Student: The target is a DUF3802 domain-containing protein from Gammaproteobacteria, possibly just one domain of it: MRQTSVADTLREYLSLLELLDDAYWESGTMEHKDMLYDILSILNQEVAEINKLKRDDHHYPYEVMTEGMRRIVPRLERLDEQREAVILRTQTLTDFRDIVSSVMAILEAQLNP

The starting nanobody, numbered sequentially along its chain, is: QVKLEESGGGSVQTGGSLRLTCAASGRNTSRFDMGWFRQAPGKEREFVSGISGRDGSTGYADSVKGRFTISRDNAKNTVDLQMNSLKPEDTAIYYCAARYLFDLATDEDDYHYWGQGTQVTVSS

Folding the sequences together gives this model.
């Protein structure tokens, strides 16, 4: 099974960041904002580590770089379970399911080789 | 995806002024923390100035404080860097950068999107 490249992974992580940032701004409660902020923080740290790689190296297979990202799956699962309460706009909710599925597939490849 | 394009670079004599503009497409600059970085030949890229999308607060590197002013124009979806009292040491390629909102950052690795850069040359 083909591993996802660094470049493709970065694209998916930036898409998730954009969507969660939208959800954060739209969120109506501090509890939901805190949940989203925790996940956004973990993603930002991983993207910062990816950004330290040279652009010429982005075609190589991606490997998770930060401890936070290695432990992100339960947080993403909890957010997904609560998505209709946390994500208020219908278009954001639709995009969320597709993007989270893609990210979970990338992470499963890392955790269950 | 967000695209950033710098303009306004060029050559100027010491003491002169230039105004750089970063135009964004794909997302409003009010939804980003925006920064200007620069890289002189043989040196690492360094933070110059930034503006928060959340509250408009600004930051400056010590080397440019009092001479450079960052501002945002939401109607044009641009961020500008007004550079006054330019010195030969300001000669560099200037890059516009954006990150999703958090705290204004000075580390280039925290920025998610980058422009292609614009050359600024300050002659004696």
């Amino acid at each position: 099974m083909r591993q996802t490249s660094v470049a493709d992974t970065l694209r998916e992580y930036l898409s998730l960041l954009e969507l969660l940032d939208d959800a954060y701004w739209e969120s109506g409660t501090m509890e939901h904002k805190d949940m989203l902020y925790d996940i956004l923080s973990i993603l930002n740290q991983e993207v910062a580590e990816i950004n330290k790689l040279k652009r010429d190296d982005h075609h190589y297979p991606y490997e998770v770089m930060t401890e936070g990202m290695r432990r992100i799956v339960p947080r993403l699962e909890r957010l997904d379970e609560q998505r209709e309460a946390v994500i208020l706009r219908t278009q954001t909710l639709t995009d969320f399911r597709d993007i989270v599925s893609s990210v979970m597939a990338i992470l499963e490849a890392q955790l269950n080789p | 995806q967000v695209k950033l394009e710098e303009s306004g670079g060029g050559s100027v004599q010491t003491g002169g002024s230039l105004r750089l503009t970063c135009a964004a497409s794909g997302r409003n600059t009010s939804r980003f923390d925006m920064g200007w970085f620069r890289q002189a030949p043989g040196k690492e890229r360094e933070f110059v100035s930034g503006i928060s999308g959340r509250d408009g607060s600004t930051g400056y590197a010590d080397s440019v404080k009092g001479r450079f002013t960052i501002s945002r124009d939401n109607a044009k979806n641009t961020v500008d860097l007004q550079m006054n009292s330019l010195k030969p040491e300001d000669t560099a390629i200037y890059y516009c950068a954006a990150r999703y909102l958090f705290d204004l950052a000075t580390d280039e690795d925290d920025y998610h999107y980058w422009g292609q850069g614009t050359q600024v040359t300050v002659s004696s």

Tutor: All the structures and binding outcomes here are computed, and none comes from a measurement.

Student: Suppose someone swaps R27T, R54T and L101E into the nanobody. Is that a predicted upgrade for binding?

Tutor: No, a downgrade, and the variant has no reliable placement on the target. The binder's R27, in CDR1, forms salt bridges with target E18, D21 and D22, which uncharged threonine cannot do. Its R54, in CDR2, only grazes target Y24 and W25, and L101, in CDR3, has no stable contact. Losing the charge pairing is a plausible cause, though the substitutions come together. The starting design remains the current lead.

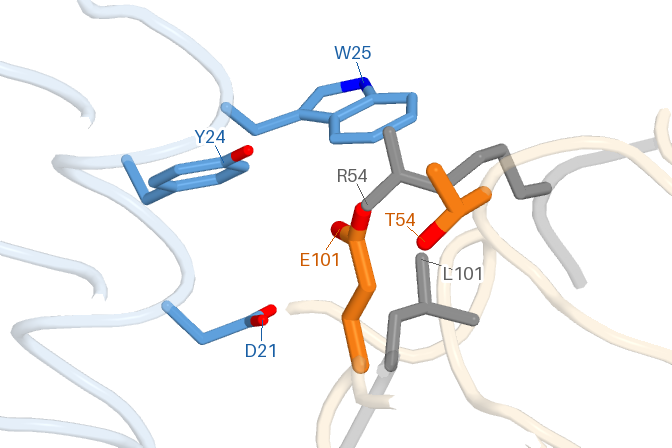
L101E and R54T near target D21, Y24 and W25, with old side chains gray, new ones orange and target residues blue. Only one of the repeated predictions is pictured each time, with dashes for its possible hydrogen bonds; the text follows the consensus of the predictions, so the two can differ.

Student: Quick sanity check on N28R, D103G and H112Y: predicted gain, loss, or wash?

Tutor: Gain. In CDR3, H112 rests on target L14 and hydrogen-bonds to N44. Tyrosine keeps both and also packs against target L17, N44 and V47, while the binder's F102 picks up target S41. The larger ring probably covers this greasy patch better, with a hydroxyl to suit its polar edge. Binder positions 28 and 103 make no lasting contact before or after, but could matter indirectly. All three substitutions enter the current lead.

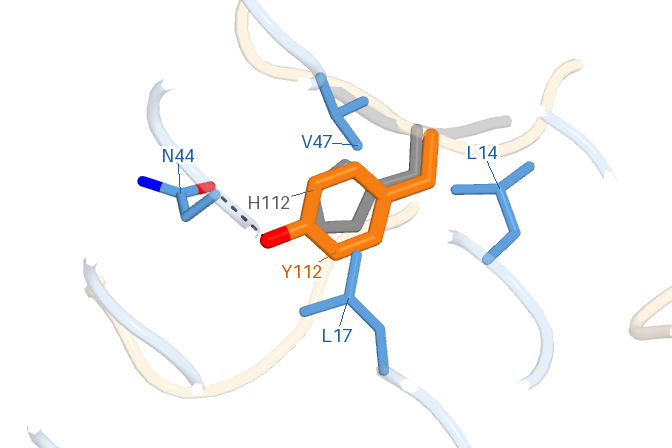
H112Y beside target L14, L17, N44 and V47.

Student: Is the R31N, D110G, Y111F variant predicted to be the better binder here?

Tutor: No, predicted far worse, with no dependable pose. The binder's R31, in CDR1, pairs with target D22 and lies against W25, and asparagine lacks its charge and reach. In CDR3, D110 skims target N44 and A48, and Y111 has a backbone hydrogen bond to target N51. Glycine may loosen that loop, but the blame cannot be divided.

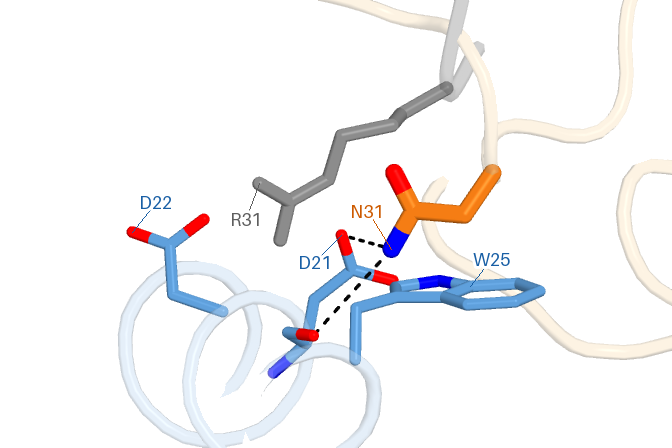
R31N near target D21, D22 and W25.

Student: Do Y100R and Y111R tend to improve or spoil modelled binding?

Tutor: They tend to spoil it badly, and no convincing complex emerges. The binder's Y100, in CDR3, packs against target L17, E18 and D21. Arginine might seem a match for those acids, but it gives up a broad, rigid ring. The Y111 bond to target N51 involves the backbone, so any effect there may come through loop shape.

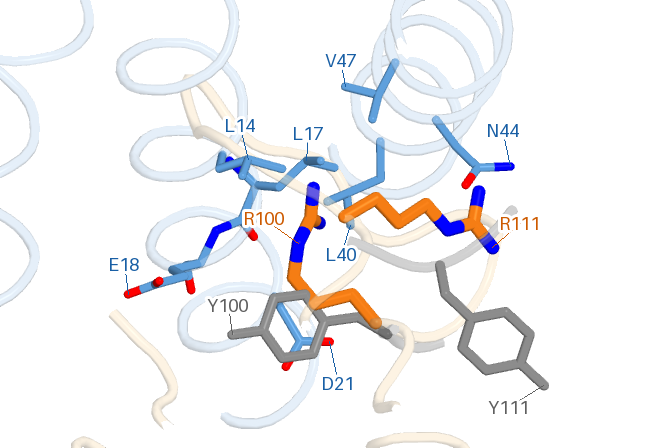
Y100R and Y111R laid onto the earlier pose, near target L17, E18, D21 and N44.

Student: Does predicted binding get worse or better with R31G and Y111R?

Tutor: Much worse, most likely, and the binder's position is again uncertain. Glycine removes the side chain that meets target D22 and W25. Y111R is common to this design and the previous one, making it a suspect, although each time another contact residue changes too.

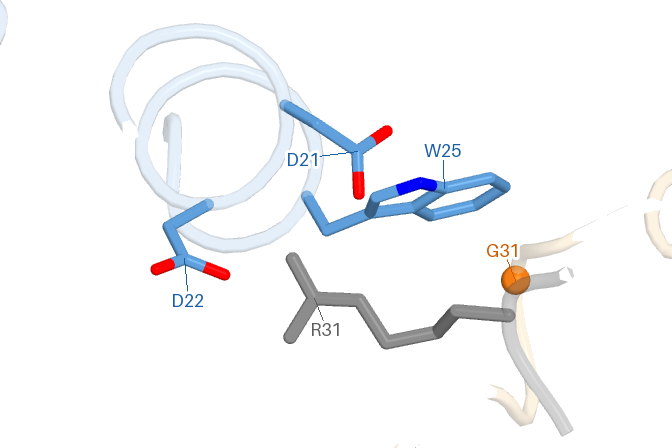
R31G laid onto the earlier pose, near target D21, D22 and W25.

Student: Suppose we put in F32L and D109V. Is that an upgrade in the predictions?

Tutor: Yes, an upgrade, and both join the current lead. In CDR3, V109 keeps the aspartate's backbone hydrogen bond to target N51 and its packing on N51 and K52. Binder position 32, in CDR1, has no steady contact either way. The contacts don't explain the gain, though valine may sit more comfortably against the nonpolar stem of that lysine.

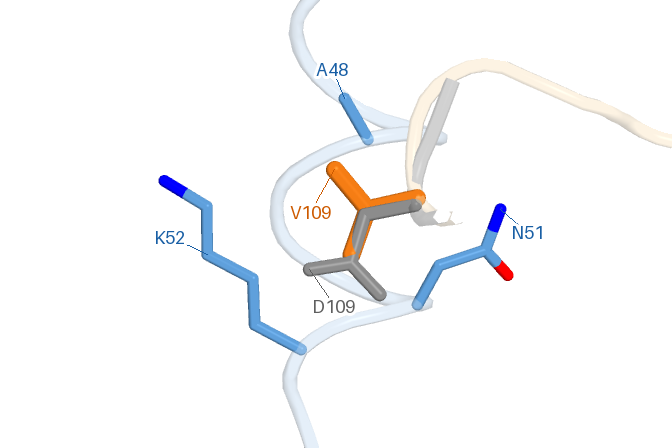
D109V beside target A48, N51 and K52.

Student: A quick check on R27K, L101M and F102P: is a gain, loss, or wash expected?

Tutor: A large loss. Lysine keeps the charge of the binder's R27 but holds none of its contacts with target E18, D21 and D22, and the binder's R31 loses its bridge to D22. Arginine's forked tip may be needed to span those acids. In the current lead, L101 packs on target Y24, Y37 and L40, whereas M101 keeps only Y24 and adds a backbone bond to N44. P102 retains the phenylalanine's contacts with target Y37, S41 and N44 but loses L40.

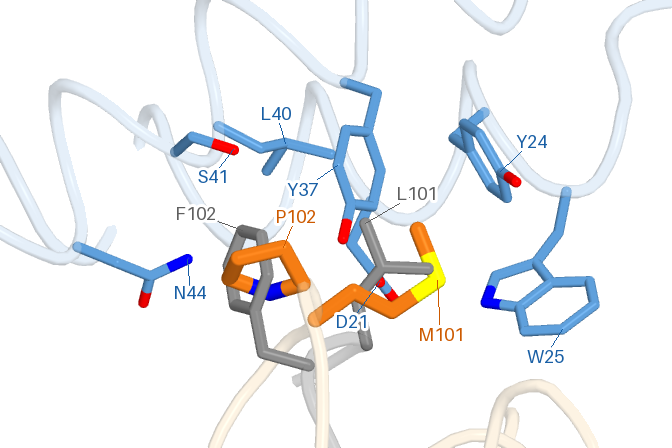
L101M and F102P among target Y24, Y37, L40, S41 and N44.

Student: Is the L101M, F102P, Y113M variant predicted to bind better?

Tutor: Yes, predicted better, and it becomes the current lead. M101 keeps the leucine's packing on target Y24, Y37 and L40, adds W25 and makes a backbone bond to N44. Flexible methionine probably molds to this aromatic patch. P102 gives up target L40 but gains a backbone bond to Y37, and M113 drops the tyrosine's faint touch on target L14 and E18.

Elsewhere, the binder's S30 now bonds to target D21 and packs on W25, and its R54 bonds to Y24, while the R31 bridge to D22 and the Y111 bond to N51 disappear. Since the previous design shares L101M and F102P, the contrast points to R27K hurting, Y113M helping, or both.

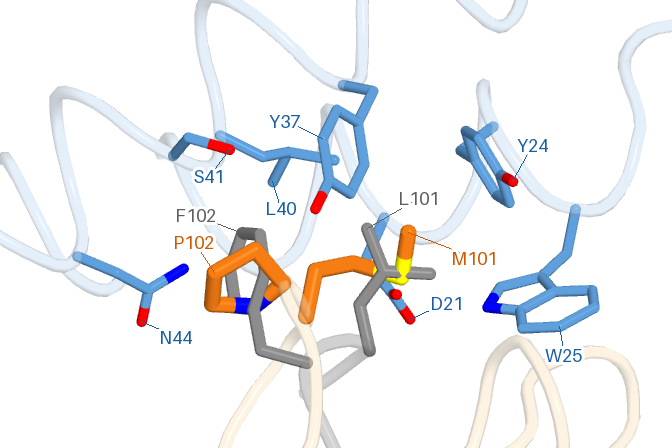
L101M and F102P among target Y24, W25, Y37, L40 and N44.

Student: Could you tell me whether R28N, L32A and V109D tend to improve or spoil predicted binding?

Tutor: They tend to spoil it severely, leaving no trustworthy pose. Of these binder residues, only V109 steadily touches the target, at N51 and K52. The starting design docks with both N28 and D109, so L32A may be removing support within CDR1, but that is an inference.

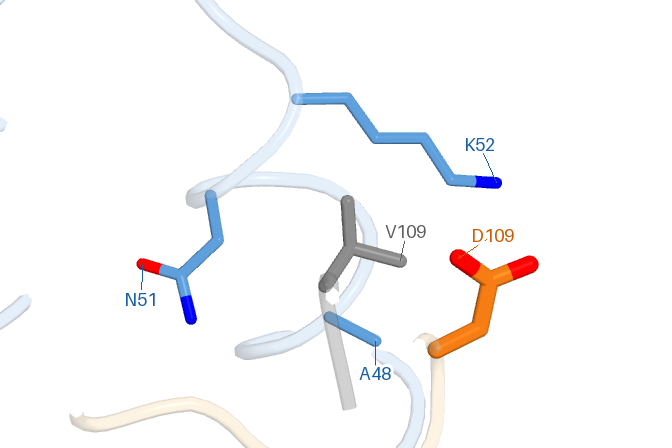
V109D near target A48, N51 and K52.

Student: Is binding expected to get worse or better with T29L, S30W and Y100L?

Tutor: Far worse, most likely. W30 still meets target W25 but lacks serine's hydrogen bond to D21, and L29 loses a glancing contact with target D22, W25 and E26. L100 keeps the tyrosine's partners, though perhaps with a poorer fit. The binder's R27 loses its salt bridge to target E18, and new bridges from R31 to D21 and D22 apparently do not compensate.

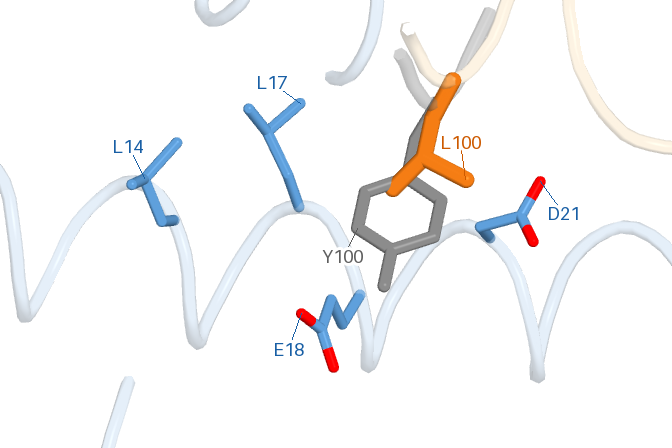
Y100L beside target L14, L17, E18 and D21.

Student: Suppose someone swaps in R27L, R28Q and Y100T. Would that be a modelled upgrade?

Tutor: No, a steep downgrade, without a settled binding mode. The binder's R28 has no regular partner, but R27L removes the salt bridges to target E18, D21 and D22, and Y100T shrinks the side chain covering L17, E18 and D21. Both probably weaken the hold on the same acidic stretch.

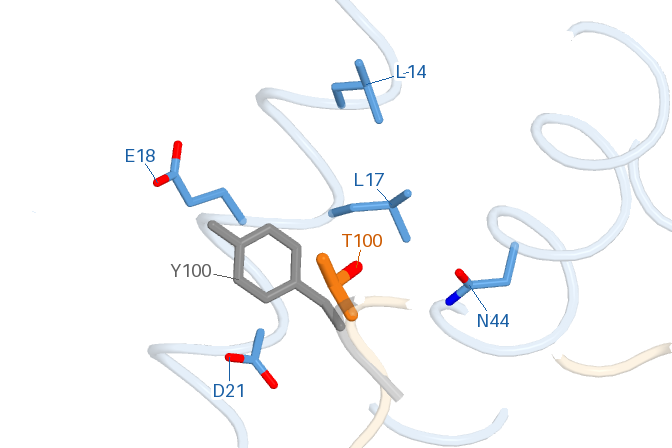
Y100T near target L17, E18, D21 and N44.

Student: Sanity check on R31L, G53A and Y112V: computed gain, loss, or wash?

Tutor: A heavy loss. V112 only brushes target V47 and N51, giving up the tyrosine's packing on L14 and L17 and its bond to N44. Valine seems too short for this patch. L31 and A53, the latter in CDR2, no longer touch target W25, and the binder's S30 loses its bond to D21, so several losses coincide.

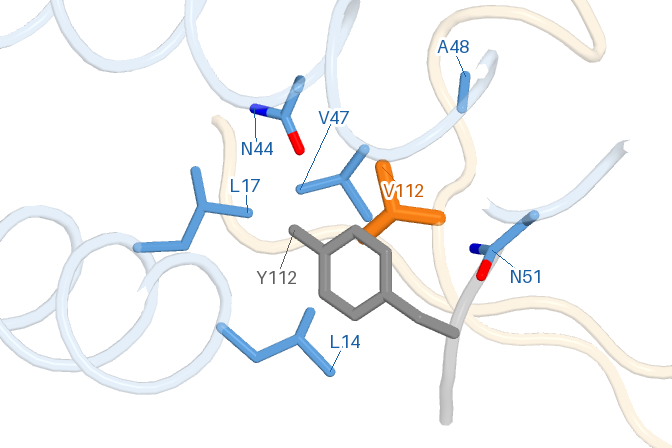
Y112V near target L14, L17, N44, V47 and N51.

Student: Is the R54S, M113Y variant predicted to be the stronger binder?

Tutor: No, predicted much weaker. The binder's R54 hydrogen-bonds to target Y24 and Y37, while short serine just rests on W25. Binder S30 also loses target D21 and W25, and Y100 loses its backbone bond to N44. Y113 gains packing on target L14 and R28 gains a bridge to D22, yet these seem a poor trade for the lost hydrogen bonds.

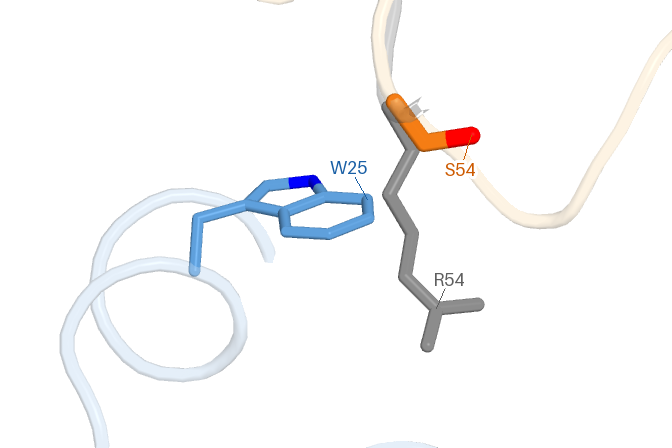
R54S near target W25, with the old binder laid onto the new pose.

Student: Do T29V and V109D tend to improve or spoil binding in the predictions?

Tutor: They tend to spoil it. D109 keeps valine's contacts with target N51 and K52, with no salt bridge to the lysine. V29 loses threonine's light touch on the target, and neighboring S30 lets go of target D21 and W25. The threonine hydroxyl may help arrange CDR1, though the result also fits a preference for valine at 109.

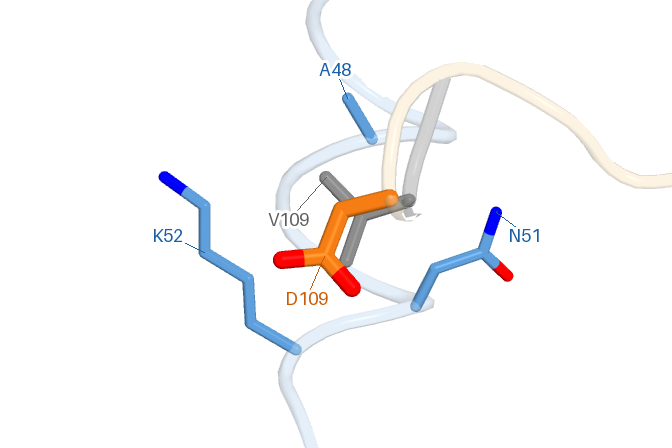
V109D beside target A48, N51 and K52.

Student: Can you tell me whether modelled binding gets worse or better with R99F, Y100F and Y111D?

Tutor: Far worse, most likely, with no clear docking position. The binder's R99 and Y111 only graze target N44 and N51 respectively, so they may matter more for shaping CDR3. F100 keeps a ring but lacks the hydroxyl, which might suit target E18 and D21. This design cannot separate those effects.

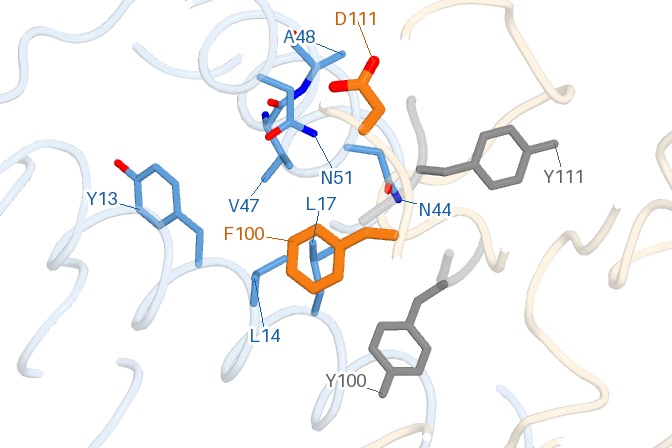
Y100F and Y111D laid onto the earlier pose, near target L17, N44, V47 and N51.

Student: Suppose we try R31Q and Y100I. Is an upgrade expected?

Tutor: No, a major downgrade, and the pose shifts. I100 keeps the tyrosine's partners, but Q31 leaves target W25 and only skims D21 and D22. The binder's S30 loses its contacts, and R54 trades its bond to target Y24 for W25 packing and bridges to D21 and D22. Extra salt bridges evidently need not mean a better fit.

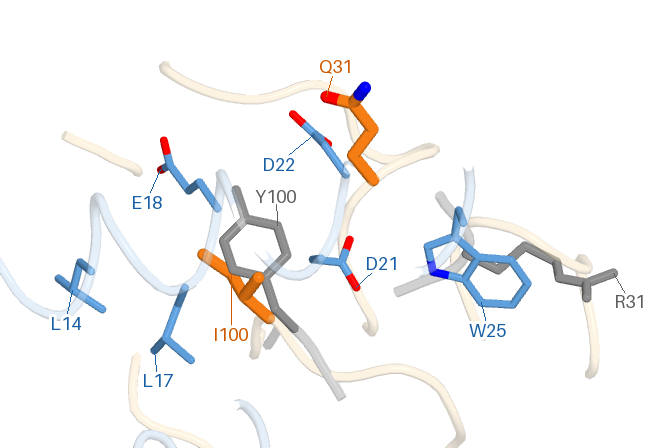
Y100I and R31Q near target L17, E18, D21, D22 and W25.

Student: Quick check on R27S, R31H and G53L: predicted gain, loss, or wash?

Tutor: A big loss. S27 just reaches target E18 and forms none of arginine's salt bridges. H31 and L53 both pack on target W25, but the binder's S30 loses W25 and D21, and R54 loses its bond to Y37. Added packing from binder R28 and M101 does not rescue it, suggesting that the polar contacts matter more.

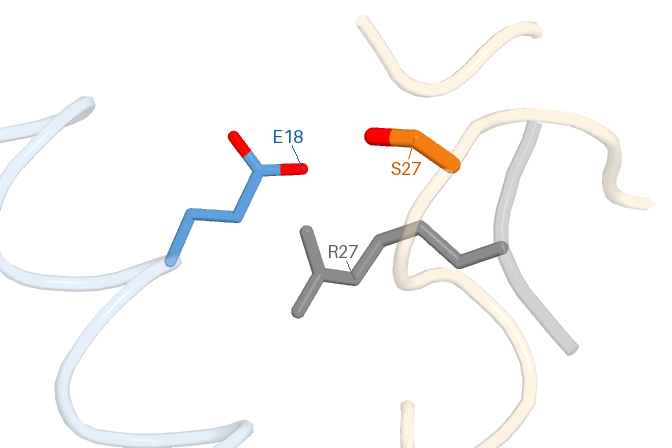
R27S near target E18, with the old binder laid onto the new pose.

Student: Is the T29I, S30M, V109H variant predicted to be the better binder?

Tutor: No, predicted worse. H109 preserves the contacts with target N51 and K52. I29 loses its touch on the target, and M30 only brushes target W25, without a hydroxyl to bond to D21. Binder R31 regains target D22, while R54 loses its bond to Y24. Small polar residues seem to suit this part of CDR1.

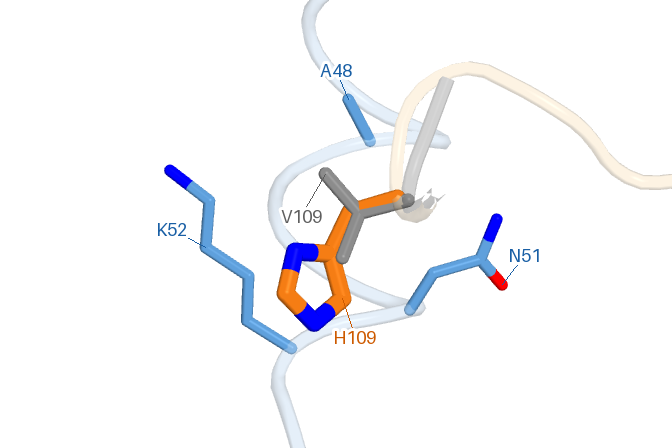
V109H beside target A48, N51 and K52.

Student: Please let me know whether R27L, R99L and Y111L tend to improve or spoil predicted binding.

Tutor: They tend to spoil it greatly, and no credible pose remains. Leucine at binder position 27 cannot pair with target E18, D21 and D22. R99 and Y111 have only marginal contacts, but replacing them may disturb CDR3 as well.

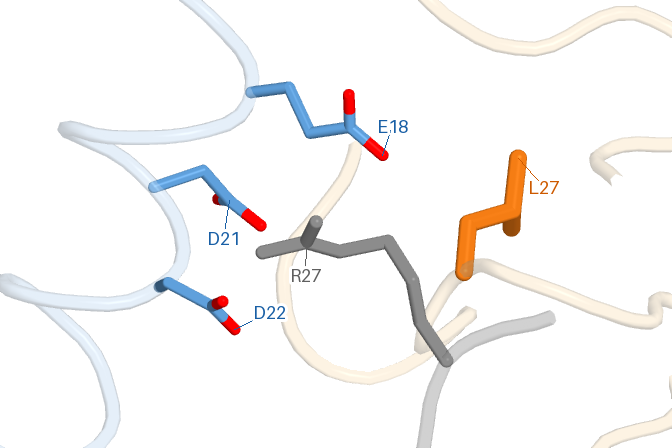
R27L laid onto the earlier pose, near target E18, D21 and D22.

Student: Which design comes out best overall?

Tutor: The current lead, carrying N28R, F32L, L101M, F102P, D103G, D109V, H112Y and Y113M. It is predicted to bind far better than the start, with a confidently modelled interface. Its sequence is: QVKLEESGGGSVQTGGSLRLTCAASGRRTSRLDMGWFRQAPGKEREFVSGISGRDGSTGYADSVKGRFTISRDNAKNTVDLQMNSLKPEDTAIYYCAARYMPGLATDEVDYYMWGQGTQVTVSS

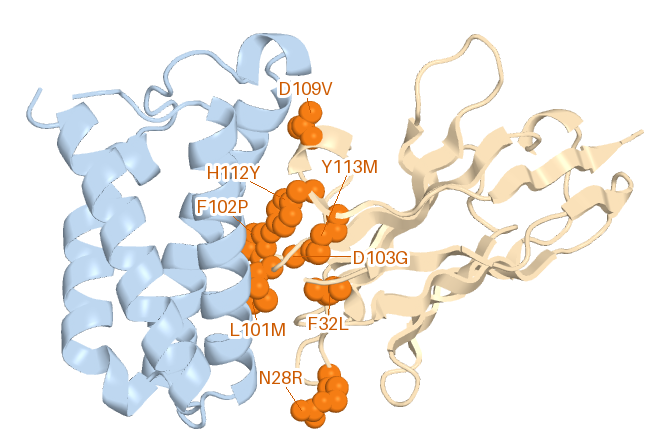
The final complex, with the target pale blue, the binder pale orange and side chains that differ from the start as orange spheres.

Student: So what does this target want from a binder?

Tutor: The predictions favor matching both the acidic and the greasy parts of its helices, with the caution that no substitution is tested alone. On the acidic side, they favor binder R27 against target E18, D21 and D22, a small hydrogen-bonding S30 at D21, and R31 against W25. They also favor Y100 across target L17, E18 and D21.

For the aromatic patch of target Y24, W25, Y37 and L40, they favor flexible M101, with P102 alongside and long R54 bonding to the tyrosines. Binder Y112 supplies a large ring for target L14, L17 and V47 and a bond to N44, while compact V109 sits against N51 and K52.

They disfavor replacing binder R27, even with lysine, as well as bulk at 29 and 30 and short side chains at 54 or 112. Every design that replaces R31, Y100 or Y111 also fares worse, although Y111 hardly touches the target. New salt bridges appear to be no substitute for keeping that fit intact.